Student: The target is large ribosomal subunit protein uL24c from the PX clade: MEKKRRLKKGDEVKIISGAYKGEFGIIKKVLTKSNKIIVNSINIKVKHIKPSRISQTGNIKRFEFPIHISNVSLRKGVENS

The starting antibody Fv, with heavy (HC) and light (LC) chains each numbered sequentially, is: VH: QVQLVQSGAEVKKPGSSVKVSCKASGGTYNDLSISWVRQAPGQGLEWMGWILASVGKSNYAQKFQGRVIITADESSNTAYMELNSLKSEDTAVYYCAKRLTPEELPDGIPQPIDLMIWGQGTMVTVSS VL: DIVLTQTPLSLPVSLGDQASISCRSSQSLLDDDGDTYLHWYLQKPGQSPKLLIYKVSNRLSGVPDRFSGSGSGTDFTLKISRVEAEDLGVYFCSQRLGAYRFTFGAGTKLELK

Predicted complex (target, then binder):
């Protein structure tokens, strides 16, 4: 990928700043309007789901929150596609 | 606690195929990222390939390209490794291994490490 | 591919001895931002490998402090200050400098004299 190649789903990145510095992940989604990405297993946050008629108890749900693309570097991969 | 449980031992003839399963359980995060590593008797560890289930992305070691197929079923949290055109040299224990998320790590270790949790291994014997 | 060379391949000890295991890489394992993804595993007979030390020197939770890792660049060492019976088995170093491409050393068997 050239210097200006856009990040895409399936790319591996390394987190280069912030609380997750040094961790690796695969891009699950690109949010182009905000220049953010969702990276598997990175920036996982807890959301408490309120009880409903279908679910008798509230649930804790964990999912990745977006991070800004400036916080990552693209990893050069050896892919055999 | 996160655990990986693999399917049982298999005895195969040369030229056939084997498909080994690896079920992940006990985690708080369900996106399945699994590597497969094998070990021939008395030999070292050999990485075969990897899959991330949610993206459908896989990567294979060059030695196994064209013979190995790694797949995953997100709904059952299970990965599979299929090795085709078996030879006697493929006799080995086959392991699956995975990375833990930061929240699955013991006592706040903040850095996930690939190949941190391993399955129990599956012996595949290839003999005439 | 990056080759990891372990020495010795067999290390006979008495309980209570200090043990030292070397892992040398065919090229520097220093990542662009200062990280080194060199790890140590122990495999006991009939068991799967278990991670002991990650990123050169960091003990995994529950690993006794008699285990220590050190090194940089191409040369790395695992030391056990006082070998106990539970420490016997085969030790492997591993690396991932490239994206999801791993290699392992050939292993060092720690065994009783």
């Amino acid at each position: 990928m050239e210097k200006k190649r856009r990040l895409k789903k399936g790319d591996e990145v390394k987190i280069i700043s912030g609380a997750y510095k040094g961790e690796f992940g695969i891009i699950k989604k690109v949010l182009t309007k905000s220049n953010k990405i969702i990276v598997n297993s990175i920036n996982i946050k807890v959301k408490h789901i309120k009880p409903s008629r279908i679910s008798q108890t509230g649930n804790i749900k964990r999912f990745e929150f977006p991070i800004h693309i400036s916080n990552v570097s693209l990893r050069k991969g050896v892919e055999n596609s | 606690q996160v655990q990986l449980v693999q399917s049982g031992a298999e005895v195969k003839k040369p030229g056939s195929s084997v498909k080994v399963s690896c079920k992940a359980s006990g985690g708080t995060y369900n996106d399945l990222s699994i590597s497969w590593v094998r070990q021939a008797p008395g030999q070292g560890l050999e990485w075969m390939g990897w899959i991330l289930a949610s993206v459908g992305k896989s990567n294979y070691a060059q030695k196994f390209q064209g013979r190995v197929i790694i797949t995953a079923d997100e709904s059952s949290n299970t990965a599979y490794m299929e090795l085709n055109s078996l030879k006697s040299e493929d006799t080995a224990v086959y392991y699956c291994a995975k990375r833990l998320t930061p929240e699955e790590l013991p006592d706040g270790i903040p850095q996930p490490i690939d190949l941190m949790i391993w399955g129990q291994g599956t012996m595949v014997t290839v003999s005439s | 591919d990056i080759v990891l060379t372990q020495t010795p391949l067999s290390l006979p000890v008495s309980l209570g001895d200090q043990a030292s295991i070397s892992c040398r890489s065919s090229q520097s394992l220093l990542d662009d931002d200062g990280d080194t993804y060199l790890h140590w595993y122990l495999q006991k007979p009939g068991q799967s490998p278990k991670l002991l030390i990650y990123k050169v020197s960091n003990r995994l939770s529950g690993v006794p402090d008699r285990f220590s890792g050190s090194g940089s660049g191409t040369d790395f060492t695992l030391k056990i200050s006082r070998v106990e019976a539970e420490d016997l088995g085969v030790y492997f170093c591993s690396q991932r400098l490239g994206a999801y491409r791993f290699t392992f050393g050939a292993g060092t068997k720690l065994e009783l004299k």

Tutor: Every structure and outcome here comes from computation rather than measurement.

Student: HC E103, in CDR-H3, lies against target I44 and forms a salt bridge with R62. What's the binding verdict on E to Y at position 103?

Tutor: No real change is predicted, so the starting design stays. Tyrosine rests on both residues and hydrogen-bonds to the I44 backbone, perhaps offsetting the lost salt bridge.

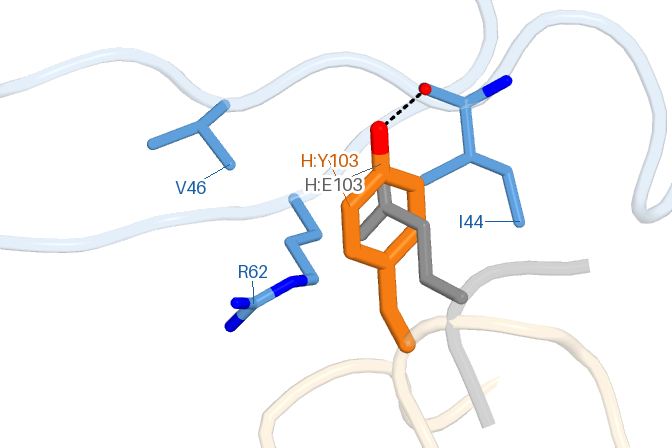
E to Y at HC 103 beside target I44, V46 and R62, with the old side chain gray, the new one orange and target residues blue. The close-ups each come from a single predicted structure, whose polar contacts are dashed; some don't hold up in repeat predictions, and the text doesn't count them.

Student: HC Q111, in the same loop, only grazes target E23. How would Q to R at position 111 change the interaction?

Tutor: It is predicted to strengthen it, making this the best design so far. The backbone of R111 hydrogen-bonds to E23, and HC P110 settles against that glutamate, although HC E103 loses its salt bridge. A positive charge near the acidic E23 plausibly helps.

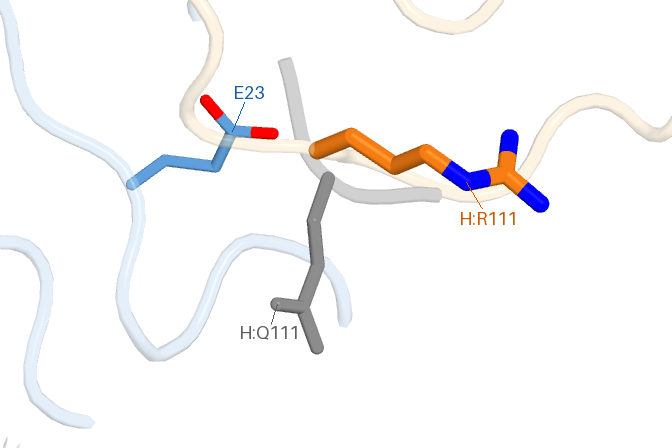
Q to R at HC 111, with target E23.

Student: Suppose we swap in S to H at HC 33, L to I at HC 52 and D to P at LC 31. S33 brushes target N40, L52 contacts I26 and N40, and D31 pairs with K14 and R75. Is that an upgrade?

Tutor: No, more of a wash in the prediction, so we leave it. H33 hydrogen-bonds to N40, I52 keeps the leucine's contacts, and P31 loses the salt bridges. The pose shifts and HC R111 releases E23, so gains and losses may cancel.

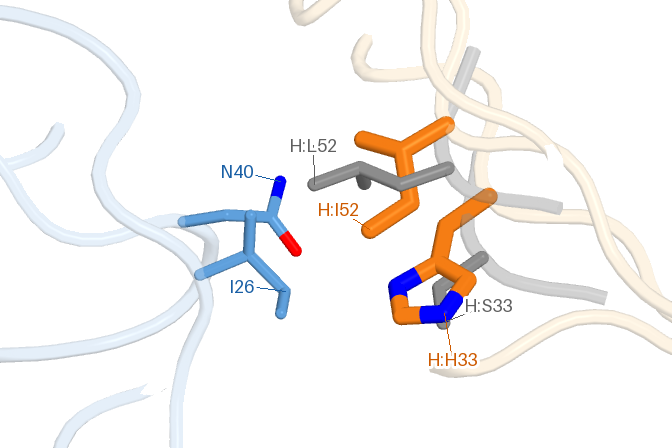
L to I at HC 52 and S to H at HC 33, with target I26 and N40.

Student: HC D31 pairs with target K28 but sits near the like-charged E64. LC R96 pairs with E12, touches F24 and lies near the like-charged R75. Would D to Y at HC 31 with R to L at LC 96 make the binder better?

Tutor: Probably not; predicted binding looks worse, and no reliable pose emerges. Losing the salt bridges may cost more than relieving the repulsion gains, but I can't separate the changes.

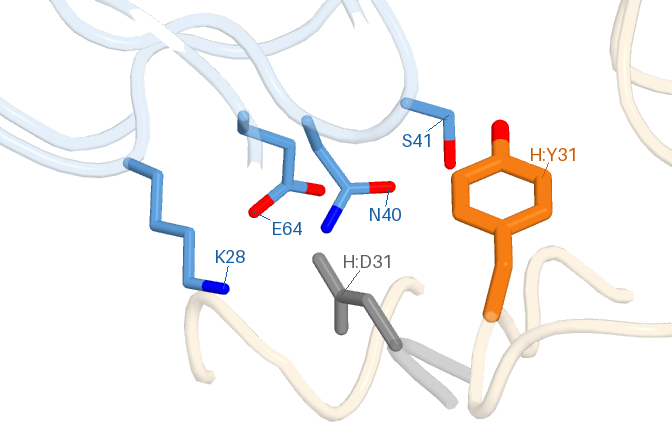
D to Y at HC 31, with target K28, N40, S41 and E64.

Student: HC V55, in CDR-H2, nestles against target K9, I26 and K28. HC R99, in CDR-H3, hydrogen-bonds to S41 and the F24 backbone. Would V to Y at position 55 plus R to V at position 99 bind better or worse than the best design so far?

Tutor: Far worse, by prediction, with no dependable placement on the target. Tyrosine may be too bulky there, and valine cannot make the arginine's side-chain hydrogen bonds. Either could be responsible.

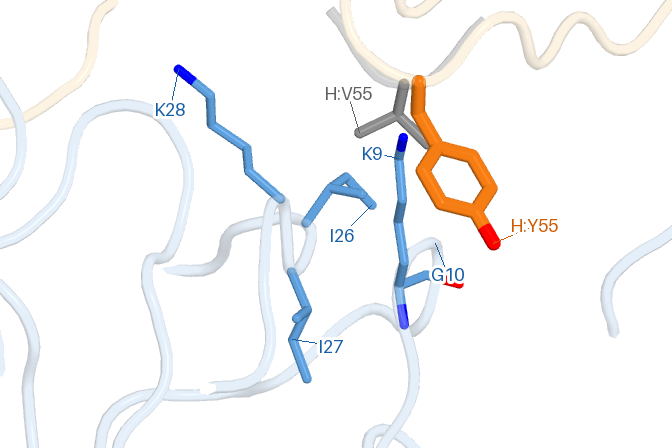
V to Y at HC 55, laid onto the earlier design's pose, with target K9, I26 and K28.

Student: Predict the outcome for complex formation of R to E at HC 99 alone, at that same contact with target F24 and S41.

Tutor: Complex formation is predicted to be disfavoured. Glutamate finds no lasting partner, and small gains elsewhere don't compensate. This isolates position 99, which seems to need a long hydrogen-bond donor. A negative charge may also sit poorly near target E23.

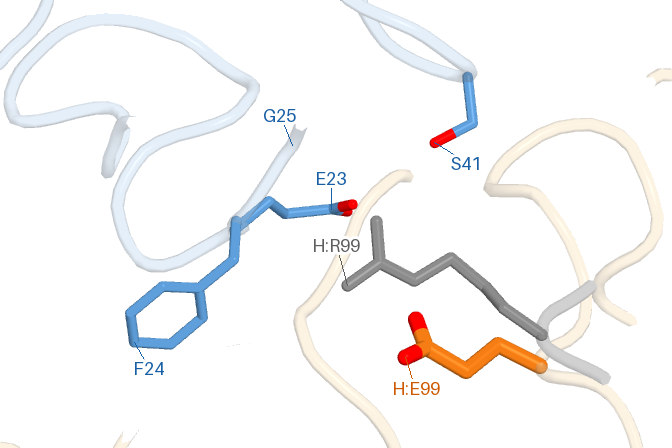
R to E at HC 99, with target E23, F24 and S41.

Student: What's the verdict on D to N at HC 31, P to K at HC 112 and Y to R at LC 100? D31 pairs with target K28, P112 lies on E23 and F24, and Y100 covers E12 and I26.

Tutor: Much weaker predicted binding, without a trustworthy pose. The variant gives up a salt bridge and replaces rings on a partly hydrophobic surface with flexible, charged side chains. That may explain it, though no change is singled out.

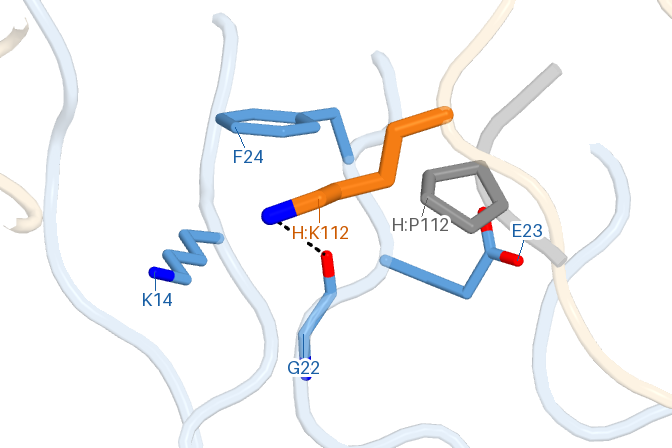
P to K at HC 112, with target K14, G22, E23 and F24.

Student: In CDR-H2, HC L52 touches target I26 and N40, V55 touches K9, I26 and K28, and K57 touches G10. How would L to D at position 52, V to A at position 55 and K to R at position 57 change the interaction?

Tutor: They are expected to weaken it. D52 hydrogen-bonds to N40 and R57 to the G10 backbone, but A55 reaches only I26, and HC Y29 leaves target E64. The new polar contacts apparently don't make up for poorer hydrophobic cover around I26.

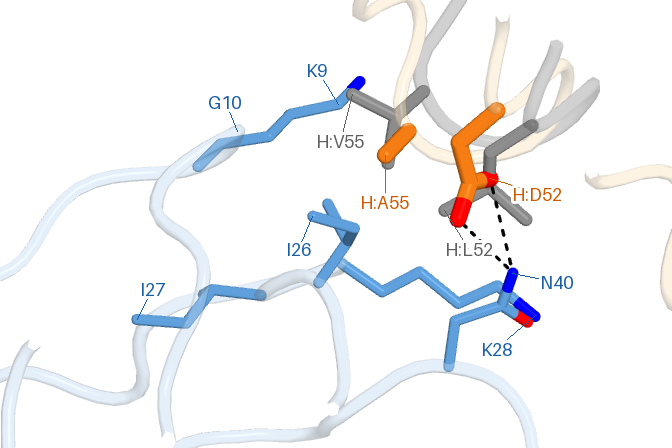
V to A at HC 55 and L to D at HC 52, with target K9, I26, K28 and N40.

Student: HC Y29 hydrogen-bonds to target E64 and the S41 backbone and leans on I44, while LC D32 and G98 have no stable contacts. Would Y to E at HC 29, D to E at LC 32 and G to P at LC 98 be an upgrade?

Tutor: No, the modelled result is about level, so nothing carries forward. E29 loses the tyrosine's contacts, but E32 pairs with target K76, P98 meets V78, and HC E103 regains its salt bridge with R62. These gains could mask a cost at position 29.

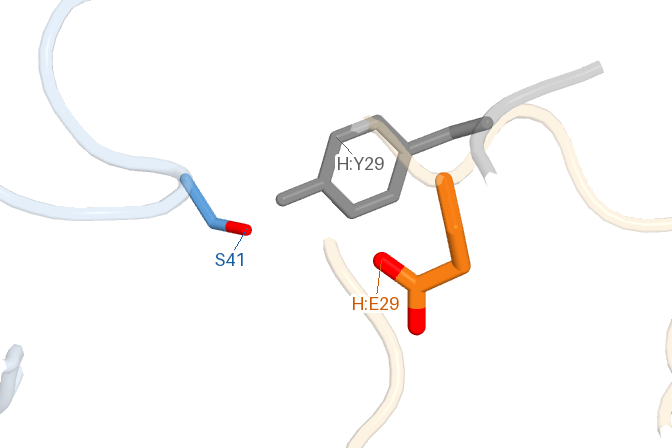
Y to E at HC 29, the old binder laid onto the new pose, with target S41.

Student: LC R101, in CDR-L3, hardly reaches target N80. Would R to L at position 101 make the binder better?

Tutor: Probably not; predicted binding looks unchanged. Leucine settles on target V78, a reasonable hydrophobic match, while HC Y29 loses its packing against S41 and its hold on E64.

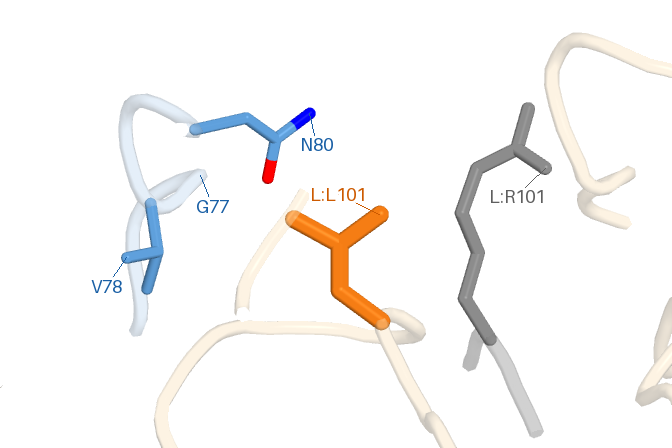
R to L at LC 101, with target G77, V78 and N80.

Student: Take V to Q at HC 55, R to K at HC 111 and A to Q at LC 99. V55 rests on target K9, I26 and K28, R111's backbone bonds to E23, and A99 fits against E12 and R75. Better or worse than the best design so far?

Tutor: Far worse in the prediction, with no convincing pose. Glutamine may be too long and polar for either small site. Every replacement of V55 so far appears in a poorer variant, but always alongside other changes.

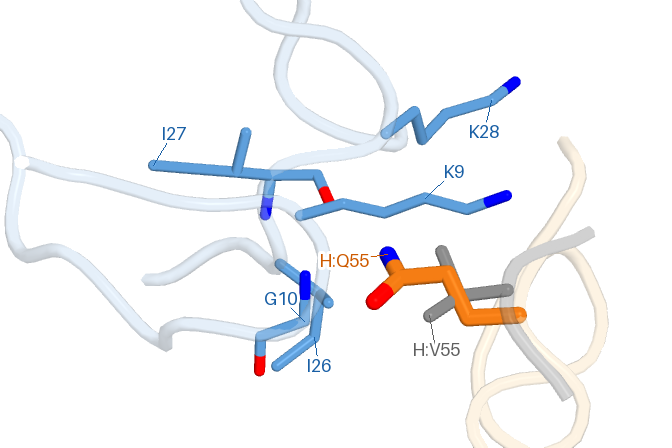
V to Q at HC 55, laid onto the earlier design's pose, with target K9, I26 and K28.

Student: Back at LC R101 and its faint contact with target N80, predict the outcome of R to M at position 101.

Tutor: It is predicted to leave complex formation unaffected. Methionine only skims target V78. With leucine also neutral, this position seems peripheral.

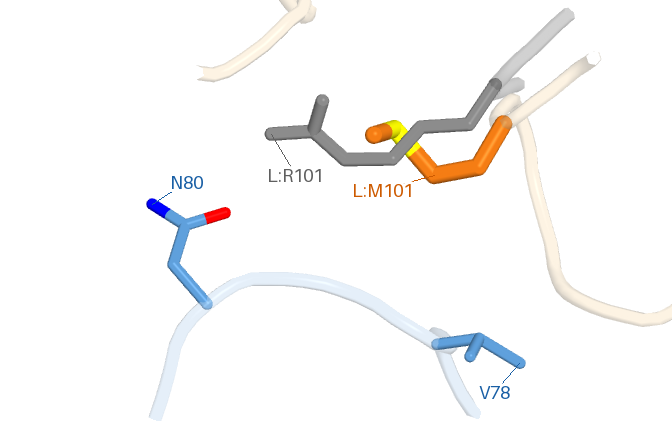
R to M at LC 101, with target V78 and N80.

Student: HC E103 now hydrogen-bonds to target Y20 and touches I44 and R62. What's the verdict on E to W at position 103?

Tutor: No real change in computed binding. Tryptophan spreads over I44, V46 and R62 but loses the bond to Y20. As with tyrosine, a ring seems to fit without adding anything overall.

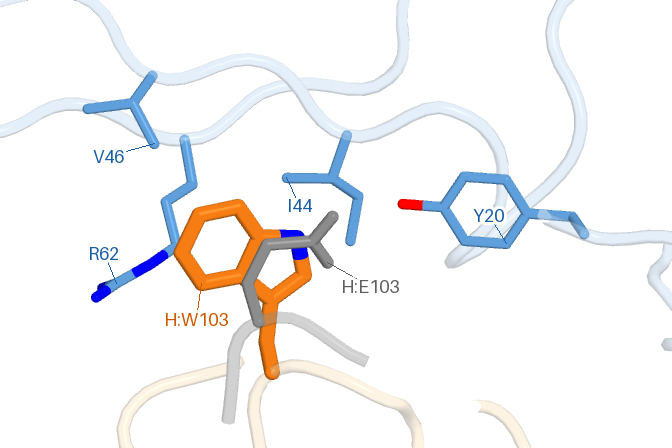
E to W at HC 103, with target Y20, I44, V46 and R62.

Student: LC D33 forms a salt bridge with target K14, and the backbone of LC L97 hydrogen-bonds to R75. How would D to A at position 33 and L to N at position 97 change the interaction?

Tutor: They are predicted to strengthen it, and both enter the best design so far. Local contacts don't explain why: A33 scarcely touches K14, and N97 has no firm partner. Farther away, HC T28 gains contact with target I60 and a backbone hydrogen bond with R62, which HC Y29 also meets. The antibody may simply sit better.

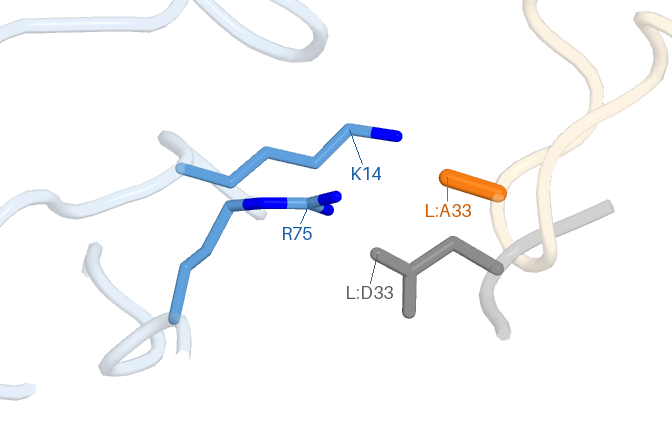
D to A at LC 33, with target K14 and R75.

Student: HC N59 touches target S81, HC E104 has no regular partner, and HC P110 brushes Y20. Would N to A at position 59, E to G at position 104 and P to F at position 110 be an upgrade?

Tutor: Yes, a predicted upgrade, so all three join the best design so far. A59 loses its contact, G104 grazes R62, and F110 grazes Y20 and I44, while LC A99 gains target G25. Such light contacts explain little. Adding glycine and removing proline may let CDR-H3 settle differently.

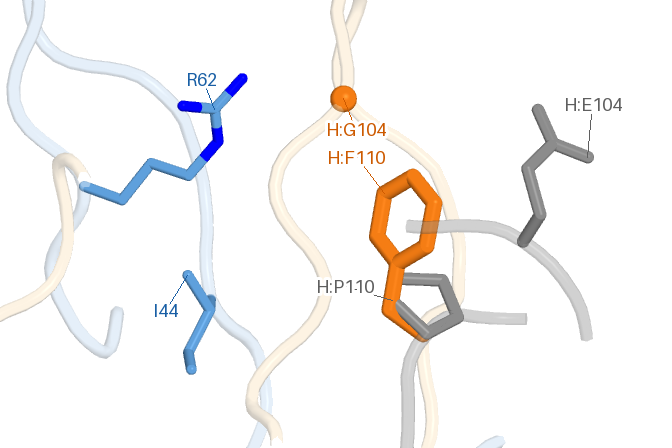
P to F at HC 110 and E to G at HC 104, with target I44 and R62.

Student: HC S58 makes no lasting contact, HC E103 touches target R62, and LC Y37 lies on F24 and hydrogen-bonds to the G22 backbone. Would S to T at HC 58, E to M at HC 103 and Y to N at LC 37 make the binder better?

Tutor: Probably not; the prediction looks unchanged, so we don't keep them. None of the new residues holds the target. LC D31 loses its salt bridge with K14 while LC K55 gains one with E23, which may partly compensate.

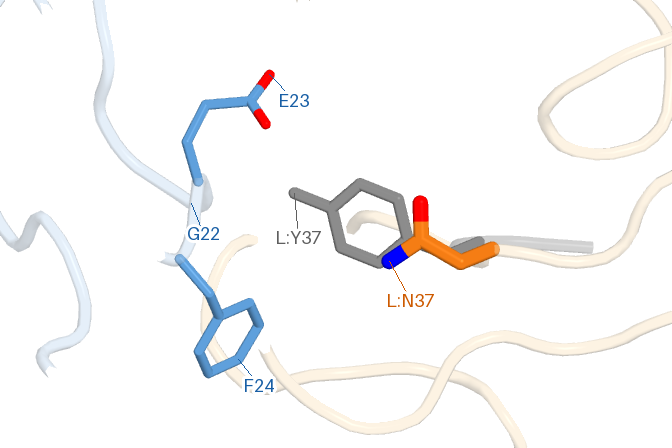
Y to N at LC 37, with target G22, E23 and F24.

Student: Which design comes out best overall?

Tutor: The one carrying HC A59, G104, F110 and R111 with LC A33 and N97. Its predicted binding is far better than the start's, with moderate confidence in the interface: VH: QVQLVQSGAEVKKPGSSVKVSCKASGGTYNDLSISWVRQAPGQGLEWMGWILASVGKSAYAQKFQGRVIITADESSNTAYMELNSLKSEDTAVYYCAKRLTPEGLPDGIFRPIDLMIWGQGTMVTVSS VL: DIVLTQTPLSLPVSLGDQASISCRSSQSLLDDAGDTYLHWYLQKPGQSPKLLIYKVSNRLSGVPDRFSGSGSGTDFTLKISRVEAEDLGVYFCSQRNGAYRFTFGAGTKLELK

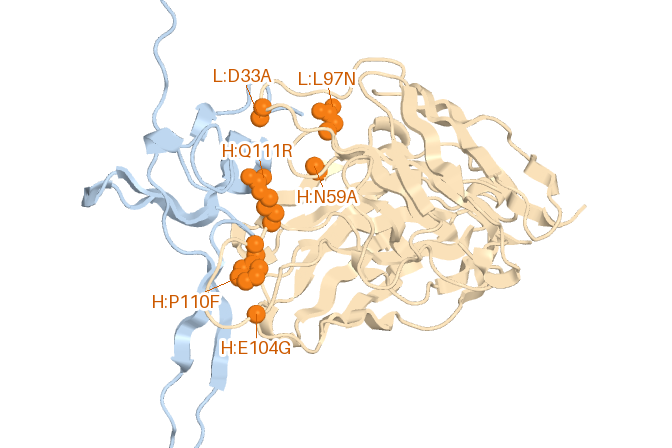
The final complex, with the target pale blue, the binder pale orange and side chains that differ from the start as orange spheres.

Student: What does this target want from a binder?

Tutor: The predictions favor hydrophobic cover over the strand bearing target F24 and I26, supplied by HC W50, L52 and V55 and LC A99 and Y100. Around it they favor matched polar partners. The clearest cases, each tested alone, are arginine at HC 99, donating a hydrogen bond to target S41, and arginine at HC 111, which finally pairs with E23 and bonds to the A19 and K21 backbones. HC T28 and Y29 hold the edge near target R62, and an acid at HC 31 suits K28.

They argue against an acid at HC 99 and, less firmly because those changes come in groups, against altering the compact valine at HC 55, charging the residues over F24 and I26, or removing the acid at HC 31. HC 103 and LC 101 tolerate several side chains without predicted gain, and extra contacts alone don't guarantee a better design.